The target is a cytoplasmic protein from Moraxella, and the binder is a nanobody. Both are numbered sequentially along the chains shown.

Target sequence: MKSYPIFELKALHGLCTNHRNLLKKYQQCACFHCLTYFDYSDIQKEDWIDNNDTALCPYCGIDAVLPNDFNNLIEENLLKTMQKYFFS

Starting nanobody: QVQLVESGGGLVQAGDSLRLSCAASGRTDSINAMAWFRQAPGKEREFVAAIILKYGITYYADSVRGRFTISKDNAKNTVNLRMNSLKSEDTAIYYCAATVSLYRREPTKGTGEVYWGQGTQVTVSS

Predicted starting complex, target first:
Amino acid sequence: MKSYPIFELKALHGLCTNHRNLLKKYQQCACFHCLTYFDYSDIQKEDWIDNNDTALCPYCGIDAVLPNDFNNLIEENLLKTMQKYFFS
Amino acid sequence: QVQLVESGGGLVQAGDSLRLSCAASGRTDSINAMAWFRQAPGKEREFVAAIILKYGITYYADSVRGRFTISKDNAKNTVNLRMNSLKSEDTAIYYCAATVSLYRREPTKGTGEVYWGQGTQVTVSS
């Protein structure tokens, strides 16, 4: 069983706002509210807030979107851990 | 195995700056995040700052935000803590911490463990 120290979760949480350039750079996204993985292109014009710099999840509408990459750096266990810590 | 060595501690006056360094050795390619903690006499160890090495994203305790900066040296497995506007309340032993990679899918024993350095003393006289 993997565990994640709280400081790592809190630092990663900083990636869920004002992150448009990172989402575009890495092209892969993960929502830690609904646990959906998706492409940057799934985010519609109306899904951007904070001066078009923060994405809302196009599937659940929550501002819980993290950049991922093709190596799946935000692995499923980490995403579930983020969900539990921030939304339970 | 990861070993962490802190350096740069010392005695300074209030208002001064210091730079702490943490050098990582061993299986450093598996390090995901690094952090600084501190422990003052008679108090519990407290979080100071963290960095996610891949993204460069940082996180700070409220008591140091705006005064301290954590950064990584891309050419070395070294993380620095620049401490400006030091106060007597910053007096503590400062510890470096590192987590091994949690991005890998391989289940391993001990994955997610936190490795600690020996600590470096910072003393701020008023």
């Amino acid at each position: 069983m993997k565990s994640y120290p709280i400081f790592e979760l809190k630092a990663l949480h900083g990636l869920c706002t004002n992150h448009r350039n990172l989402l575009k750079k890495y092209q892969q996204c993960a929502c830690f509210h609904c646990l959906t993985y998706f492409d940057y292109s799934d985010i519609q014009k109306e899904d951007w807030i904070d001066n078009n710099d923060t994405a809302l999840c196009p599937y659940c509408g929550i501002d819980a979107v993290l950049p991922n990459d093709f190596n799946n750096l935000i692995e499923e266990n980490l995403l579930k851990t983020m969900q539990k810590y921030f939304f339970s | 195995q990861v070993q962490l060595v802190e350096s740069g501690g010392g005695l300074v006056q209030a208002g001064d700056s210091l730079r702490l360094s943490c050098a990582a050795s061993g299986r450093t390619d598996s390090i995901n995040a690094m952090a600084w903690f501190r422990q003052a006499p008679g108090k519990e160890r407290e979080f100071v700052a963290a960095i996610i090495l891949k993204y460069g994203i940082t996180y700070y305790a409220d008591s140091v935000r705006g005064r301290f900066t954590i950064s990584k040296d891309n050419a070395k497995n070294t993380v620095n803590l620049r401490m400006n506007s030091l106060k007597s309340e910053d007096t503590a032993i400062y510890y470096c911490a590192a987590t091994v990679s949690l991005y890998r899918r391989e289940p391993t024993k001990g994955t997610g463990e936190v490795y600690w350095g020996q600590g470096t003393q910072v003393t701020v006289s008023s």

Everything here, structures and outcomes alike, is computed rather than measured: the predictions come from a model's own scoring of the interface, and no binding has been tested.

## Trial 1: A50N and Y55W

Made together in the starting design, which is the first baseline, these two CDR2 replacements are predicted to weaken binding by a wide margin. In the baseline, the nanobody's Ala50 rests against the target's Phe7, while its Tyr55 covers the target's Leu15, Tyr26 and Leu73. The model cannot place the variant reliably, so the new contacts are unknown. Polar Asn may suit the greasy Phe7 poorly, but the pair is not separated. The baseline is unchanged.

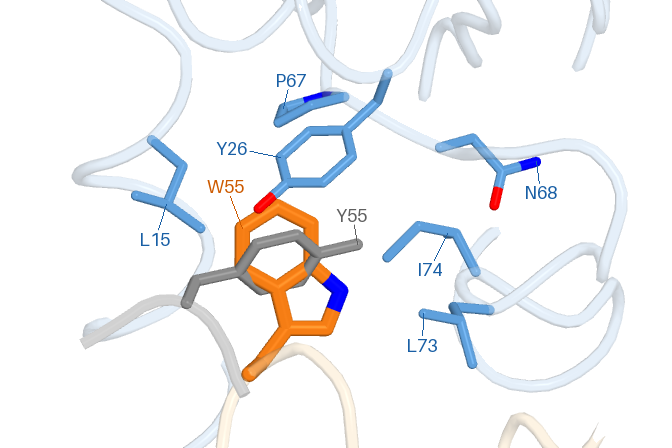
Close-up of Y55W, with the old side chain in gray, the new one in orange and target residues including Leu15, Tyr26 and Leu73 in blue. Here and below, any dashes link polar atoms that lie close in one sampled model; the discussion ignores those that don't recur across predictions.

## Trial 2: T99Y and G112L

Both replacements are in CDR3, and the predicted effect is strongly negative. The binder's Thr99 starts out touching the target's Pro5 and Phe7 and hydrogen-bonding to its Glu8; Gly112 only grazes the target's Ser3. No dependable arrangement emerges for the variant. Two small residues become bulky at once, so crowding is a plausible cause, though either could be responsible. The baseline stays.

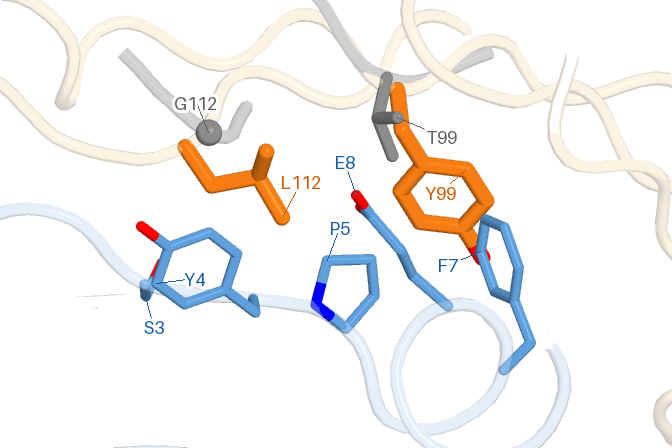
Close-up of T99Y and G112L, laid onto the earlier design's pose, with target residues Ser3, Tyr4, Pro5, Phe7 and Glu8.

## Trial 3: Y103N

With this single CDR3 replacement, predicted affinity is much lower. The binder's Tyr103 has only a fleeting contact with the target's Glu75, and the model offers no trustworthy position for Asn103. So slight a contact does not explain so large a loss. Tyr103 may matter to the loop itself, but the contacts cannot show it. The baseline keeps its Tyr.

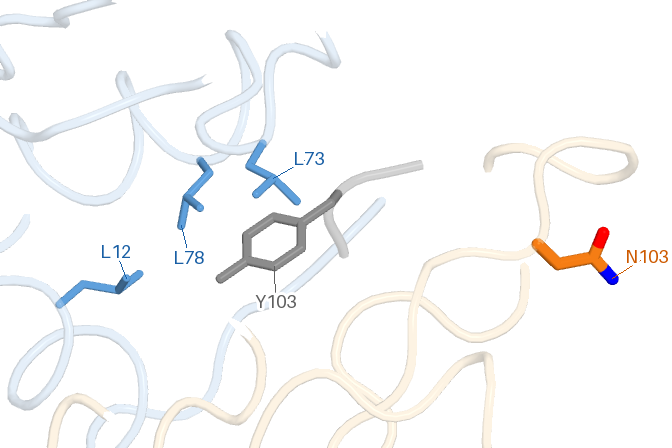
Close-up of Y103N, laid onto the earlier design's pose, with target residues Leu12, Leu73 and Leu78.

## Trial 4: K109P

This CDR3 replacement is predicted to weaken binding greatly. Lys109 has no lasting contact with the target in the baseline, and the variant's interface is not resolved with any confidence. The contacts therefore give no explanation. Proline does restrict a backbone, so a disturbed loop is one possibility. K109P is not carried forward.

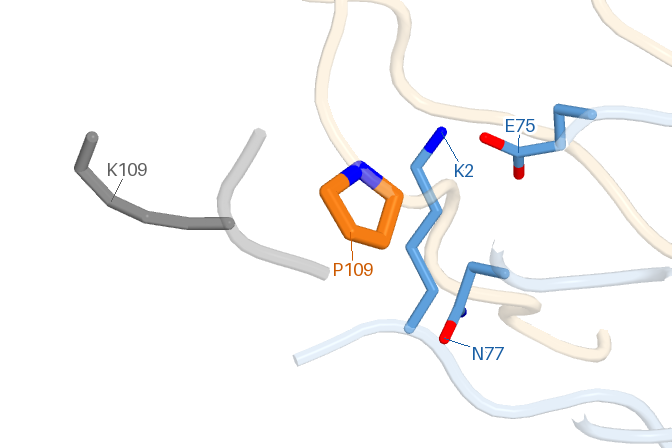
Close-up of K109P, laid onto the earlier design's pose, with target residues Lys2, Glu75 and Asn77.

## Trial 5: Y55L and V114W

One replacement is in CDR2 and the other in CDR3; together their predicted effect is negative, and large. The binder's Tyr55 lies on the target's Leu15, Tyr26 and Leu73, while Val114 lightly meets Pro5. The variant's own contacts cannot be read with confidence. Leu55 is greasy but lacks an aromatic ring, which may cost contact, yet Trp114 could equally be at fault. The baseline remains the starting design.

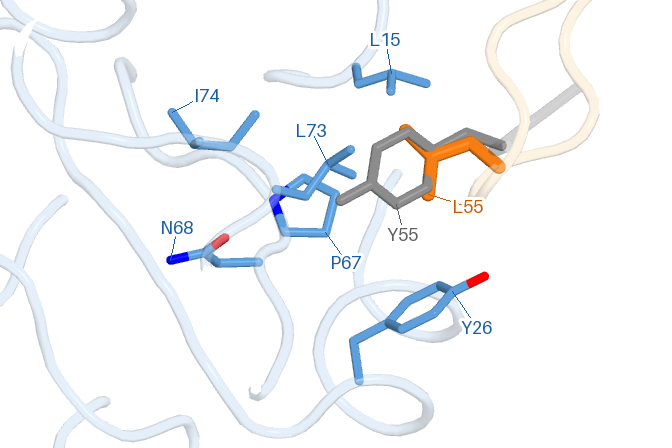
Close-up of Y55L, with target residues Leu15, Tyr26, Pro67, Asn68, Leu73 and Ile74.

## Trial 6: V114P

Here Val114 in CDR3 is replaced alone, and predicted affinity is plainly lower, though the drop is not among the large ones. The binder's Val114 makes only light contact with the target's Pro5, and where Pro114 would sit remains uncertain. The lost contact is too small to account for the result. The baseline retains Val.

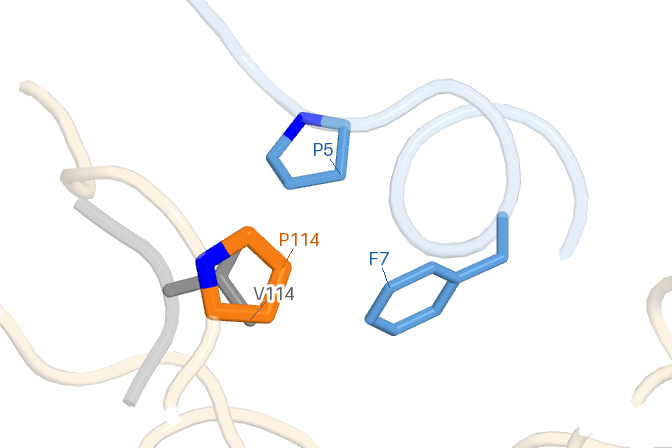
Close-up of V114P, with target residues Pro5 and Phe7.

## Trial 7: I57N and Y103M

This pair, in CDR2 and CDR3, is predicted to weaken binding severely. The nanobody's Ile57 sits against the target's Gly14 and Leu15, and Tyr103 brushes Glu75. The model gives no firm picture of either new side chain. Asn is polar where Ile meets a nonpolar surface, a likely handicap, but Y103M may contribute as well. Neither replacement is kept.

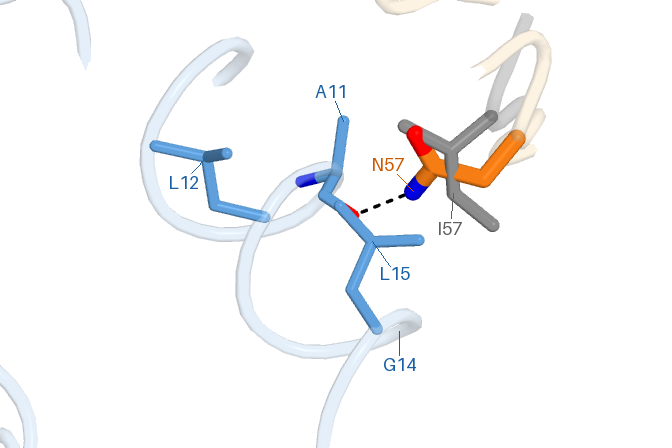
Close-up of I57N, with target residues Ala11, Leu12, Gly14 and Leu15.

## Trial 8: A33K and Y103F

Predicted affinity falls a long way when these CDR1 and CDR3 replacements are combined. The binder's Ala33 lies against the target's Glu8, which might seem to invite a positive charge, and Tyr103 has its slight contact with Glu75. The variant's pose is too uncertain to interpret. Lys is far longer than Ala, so lack of room may outweigh any charge attraction; the pairing leaves this open. The baseline holds.

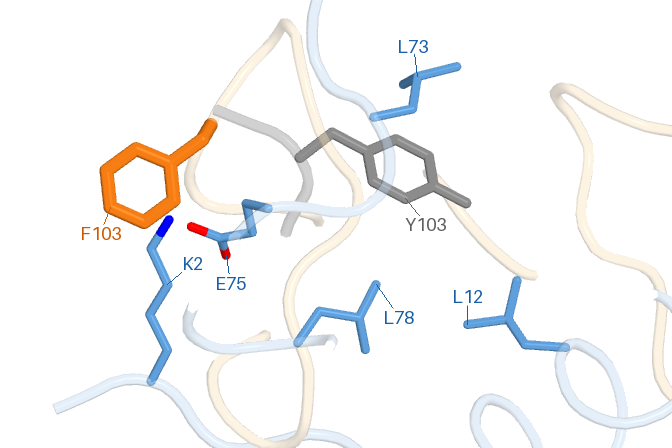
Close-up of Y103F, laid onto the earlier design's pose, with target residues Lys2, Leu12, Leu73, Glu75 and Leu78.

## Trial 9: K54L and T99L

The predicted effect of this CDR2 and CDR3 pair is negative and large. In the baseline, the nanobody's Lys54 touches the target's Tyr26 and Leu73 and forms a salt bridge with Asp69, while Thr99 contacts Pro5 and Phe7 and hydrogen-bonds to Glu8. The new contacts cannot be trusted. Leu can supply neither the charge nor the side-chain hydrogen bond, which may explain the loss, without showing which site matters more. Both originals stay.

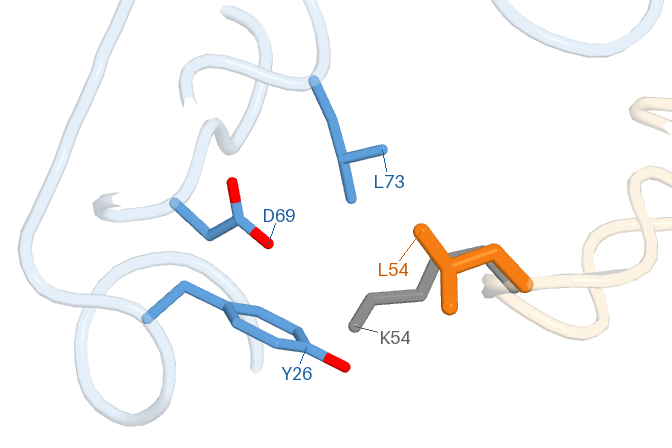
Close-up of K54L, laid onto the earlier design's pose, with target residues Tyr26, Asp69 and Leu73.

## Trial 10: Y55F and T99S

Together, these CDR2 and CDR3 replacements are predicted to strengthen binding, and they become part of the baseline. The binder's Phe55 keeps Tyr55's contacts with the target's Leu15, Tyr26 and Leu73 and adds Pro67. Ser99 preserves the contacts with Pro5 and Phe7 and the hydrogen bond to Glu8. The modelled pose also moves somewhat. Phe is aromatic without Tyr's polar hydroxyl, which may suit this largely nonpolar patch, but the gain belongs to the pair.

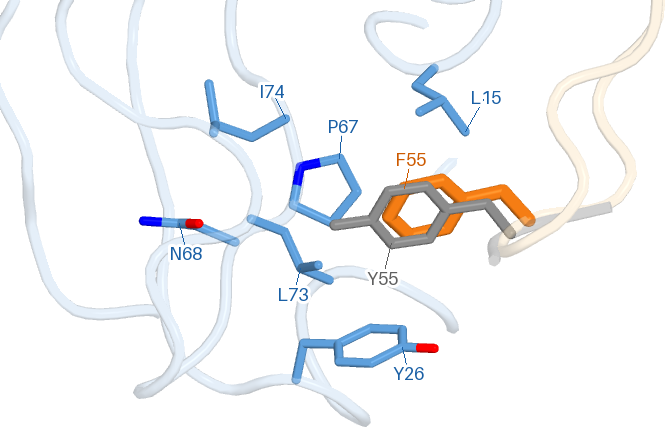
Close-up of Y55F, with target residues Leu15, Tyr26, Pro67, Asn68, Leu73 and Ile74.

## Trial 11: N32T

Predicted affinity is higher with this lone CDR1 replacement, which joins the baseline. The binder's Asn32 has only marginal contact with the target's Glu8, whereas Thr32 forms a hydrogen bond to it. That added polar contact with an acidic residue is the likeliest reason for the gain.

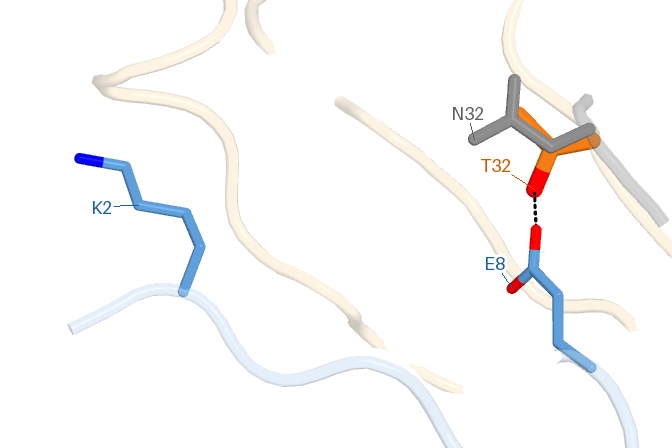
Close-up of N32T, with target residues Lys2 and Glu8.

## Trial 12: Y59V

In CDR2, this replacement is predicted to weaken binding, by a plain but not large amount. Both the baseline's Tyr59 and the new Val59 rest on the target's Lys10 and Ala11, so the list of contacts does not reveal the cost. Val is smaller and has no aromatic ring, and may simply cover less surface. The baseline keeps Tyr59.

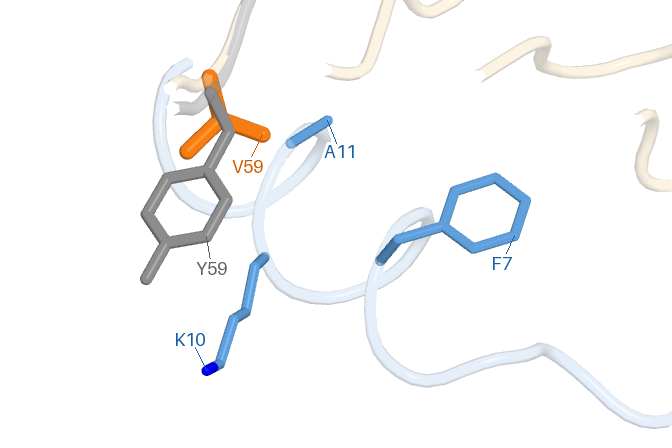
Close-up of Y59V, with target residues Phe7, Lys10 and Ala11.

## Trial 13: S99Y and P107S

For this pair of CDR3 replacements, the model predicts much weaker binding. The baseline's Ser99 touches the target's Pro5 and Phe7 and hydrogen-bonds to Glu8; Pro107 has no stable contact with the target. The variant's interface is left unresolved. A large Tyr may not fit where small Ser does, though P107S clouds the reading. The baseline does not change.

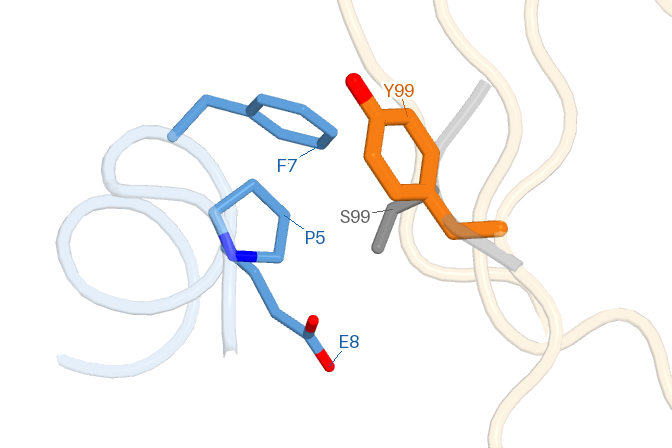
Close-up of S99Y, with target residues Pro5, Phe7 and Glu8.

## Trial 14: F55Y and Y59M

These two CDR2 replacements bring a large predicted loss. The binder's Tyr55 still meets the target's Leu15 and Tyr26, and its side chain hydrogen-bonds to the backbone of Pro67, but it gives up Leu73. Met59 keeps the contacts with Lys10 and Ala11. Elsewhere, Lys54 gains a salt bridge with Asp69 and Ser99 loses Phe7. The added polar contacts apparently do not make up for what is lost, and the blame cannot be divided. Phe55 and Tyr59 remain.

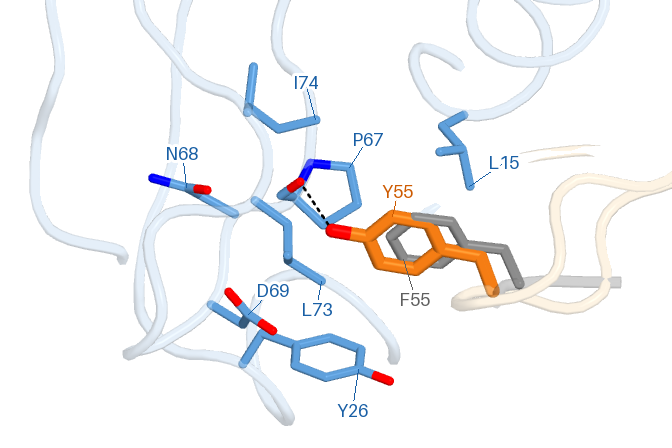
Close-up of F55Y, with target residues Leu15, Tyr26, Pro67, Asn68, Asp69, Leu73 and Ile74.

## Trial 15: S99R and V114L

This CDR3 pair is predicted to weaken binding heavily. The binder's Arg99 forms a salt bridge with the target's Glu8 and touches Tyr4 and Pro5, but Ser99's contact with Phe7 is gone. Leu114 reaches Phe7 as well as Pro5, and Lys54 gains a salt bridge with Asp69. Meanwhile, Thr32 loses its hydrogen bond to Glu8, and Ala33 its contact there. Large Arg may displace these CDR1 neighbors, at a cost its charge does not repay. The baseline stays put.

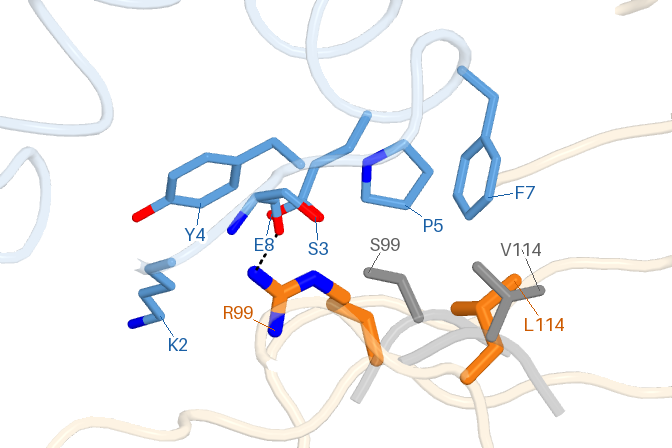
Close-up of S99R and V114L, with target residues Lys2, Ser3, Tyr4, Pro5, Phe7 and Glu8.

## Trial 16: Y59H and K109P

The predicted effect of this CDR2 and CDR3 pair is positive, and both replacements enter the baseline. The binder's His59 keeps the contacts with the target's Lys10 and Ala11, while position 109 lacks a stable contact before and after. Val114 now reaches Phe7. His retains an aromatic ring, which may help it stand in for Tyr. K109P fares badly alone in the starting design, but here both its partner and its background differ, so its share is unknown.

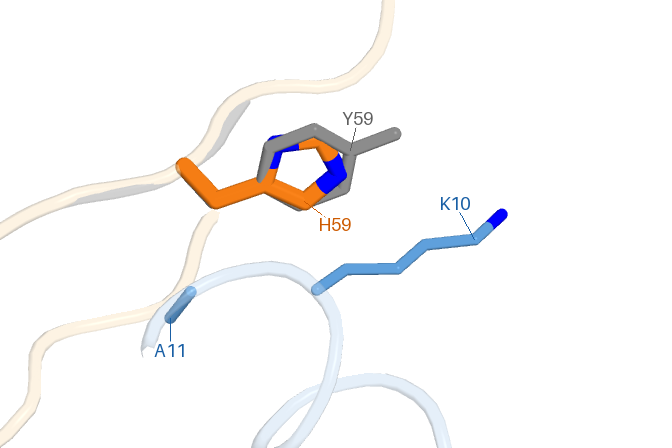
Close-up of Y59H, with target residues Lys10 and Ala11.

## Trial 17: T32N and T108N

With these CDR1 and CDR3 replacements, predicted affinity is lower. The binder's Asn32 loses Thr32's hydrogen bond to the target's Glu8, and Asn108 gains only a faint touch on Tyr4. Hydrogen bonds to Lys2 from Ser99 and from the backbone of Val100 also disappear. Fewer polar contacts fit the weaker prediction, though the pair shares the blame. The baseline keeps both Thr residues.

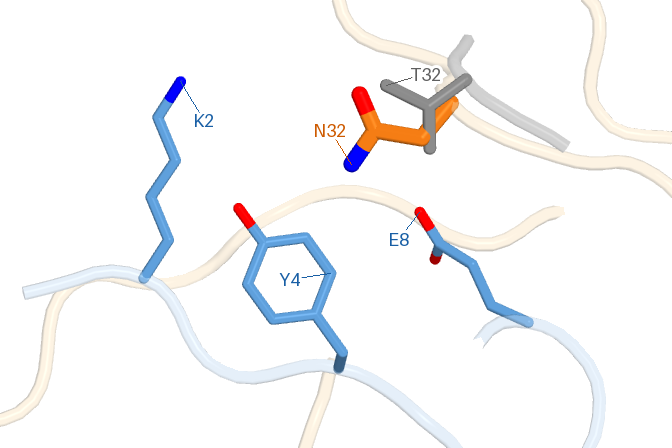
Close-up of T32N, with target residues Lys2, Tyr4 and Glu8.

## Trial 18: T32N and K54S

This CDR1 and CDR2 combination is predicted to weaken binding by a large amount. Again the binder's Asn32 lacks the hydrogen bond to the target's Glu8, and the bonds to Lys2 from Ser99 and the Val100 backbone vanish. Ser54 still touches Leu73, as Lys54 does, and Phe55 gains Ile74. The lost polar contacts are the likelier cause, but this trial alone cannot separate the two. Neither replacement is retained.

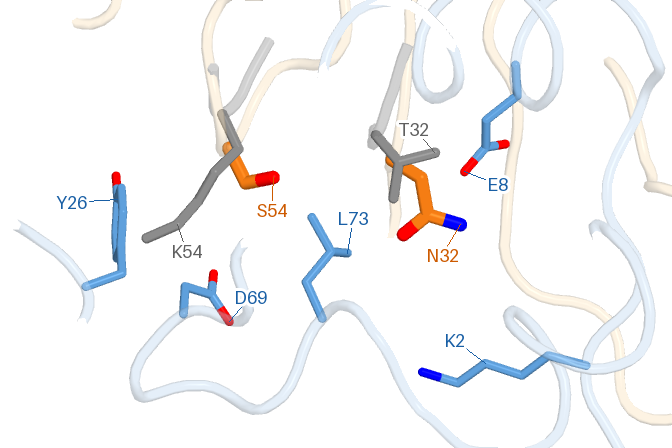
Close-up of K54S and T32N, with target residues Lys2, Glu8, Tyr26, Asp69 and Leu73.

## Trial 19: K54S

Alone in CDR2, this replacement leaves predicted affinity essentially unchanged, and the baseline stands. The binder's Ser54 keeps Lys54's contact with the target's Leu73; Phe55 gains Ile74, while Val114 loses Phe7. Lys54 has no salt bridge in this baseline, so its charge may count for little. The result also suggests that T32N accounts for most of the loss in the previous trial.

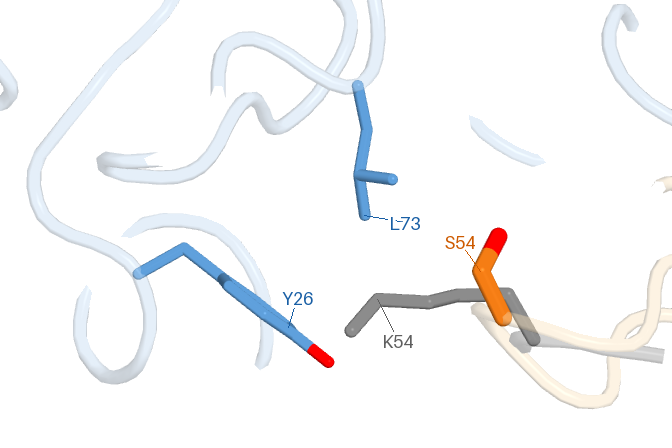
Close-up of K54S, with target residues Tyr26 and Leu73.

## The best design

The overall best is the baseline set in trial 16, which carries N32T, Y55F, Y59H, T99S and K109P. Its predicted affinity is far higher than that of the starting design.

Final nanobody: QVQLVESGGGLVQAGDSLRLSCAASGRTDSITAMAWFRQAPGKEREFVAAIILKFGITHYADSVRGRFTISKDNAKNTVNLRMNSLKSEDTAIYYCAASVSLYRREPTPGTGEVYWGQGTQVTVSS

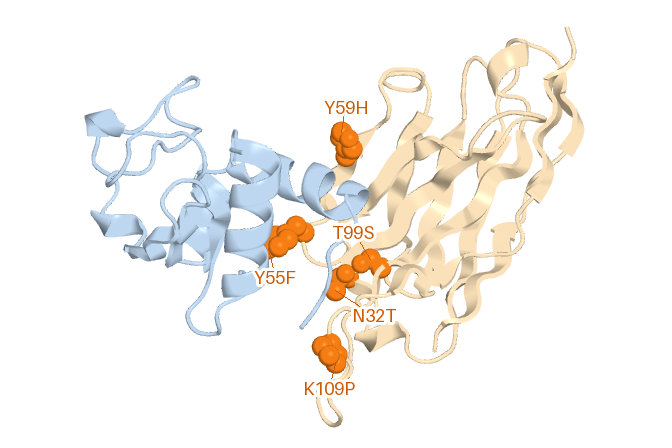
The whole final complex, with the target in pale blue, the binder in pale orange and the side chains that differ from the start as orange spheres.

## What this target wants from a binder

The predictions favor a nonpolar surface around the target's Phe7, flanked by a few well-placed polar contacts. The binder's Ala35, Phe37, Phe47, Ala50 and Val114 all meet Phe7. Of these, only positions 50 and 114 are tried: Asn50 appears in a losing pair, and Pro114 loses alone, as do Trp114 and Leu114 in pairs.

Position 55 favors Phe, against the target's Leu15, Tyr26, Pro67 and Leu73. Trp, Leu and a return to Tyr all sit in losing pairs. Nearby, Ile57 suits Gly14 and Leu15, with Asn a doubtful substitute. Position 59 appears to want an aromatic ring over Lys10 and Ala11: Val loses alone and Met in a pair, while His succeeds alongside K109P.

Near Glu8, small side chains look best. Thr32 has the clearest support, gaining alone and losing in both pairs that reverse it. Position 99 favors Ser, which can also bond to Lys2; Tyr, Leu and Arg all come with large predicted losses, always with a partner. Lys33 is likewise suspect.

Position 54 tolerates Ser in the final background, so a charge there seems optional. Tyr103 is best left alone, although its contacts do not say why. Above all, the predictions advise against adding bulk or charge near Glu8 merely to gain one new contact, since neighboring contacts can be lost in exchange.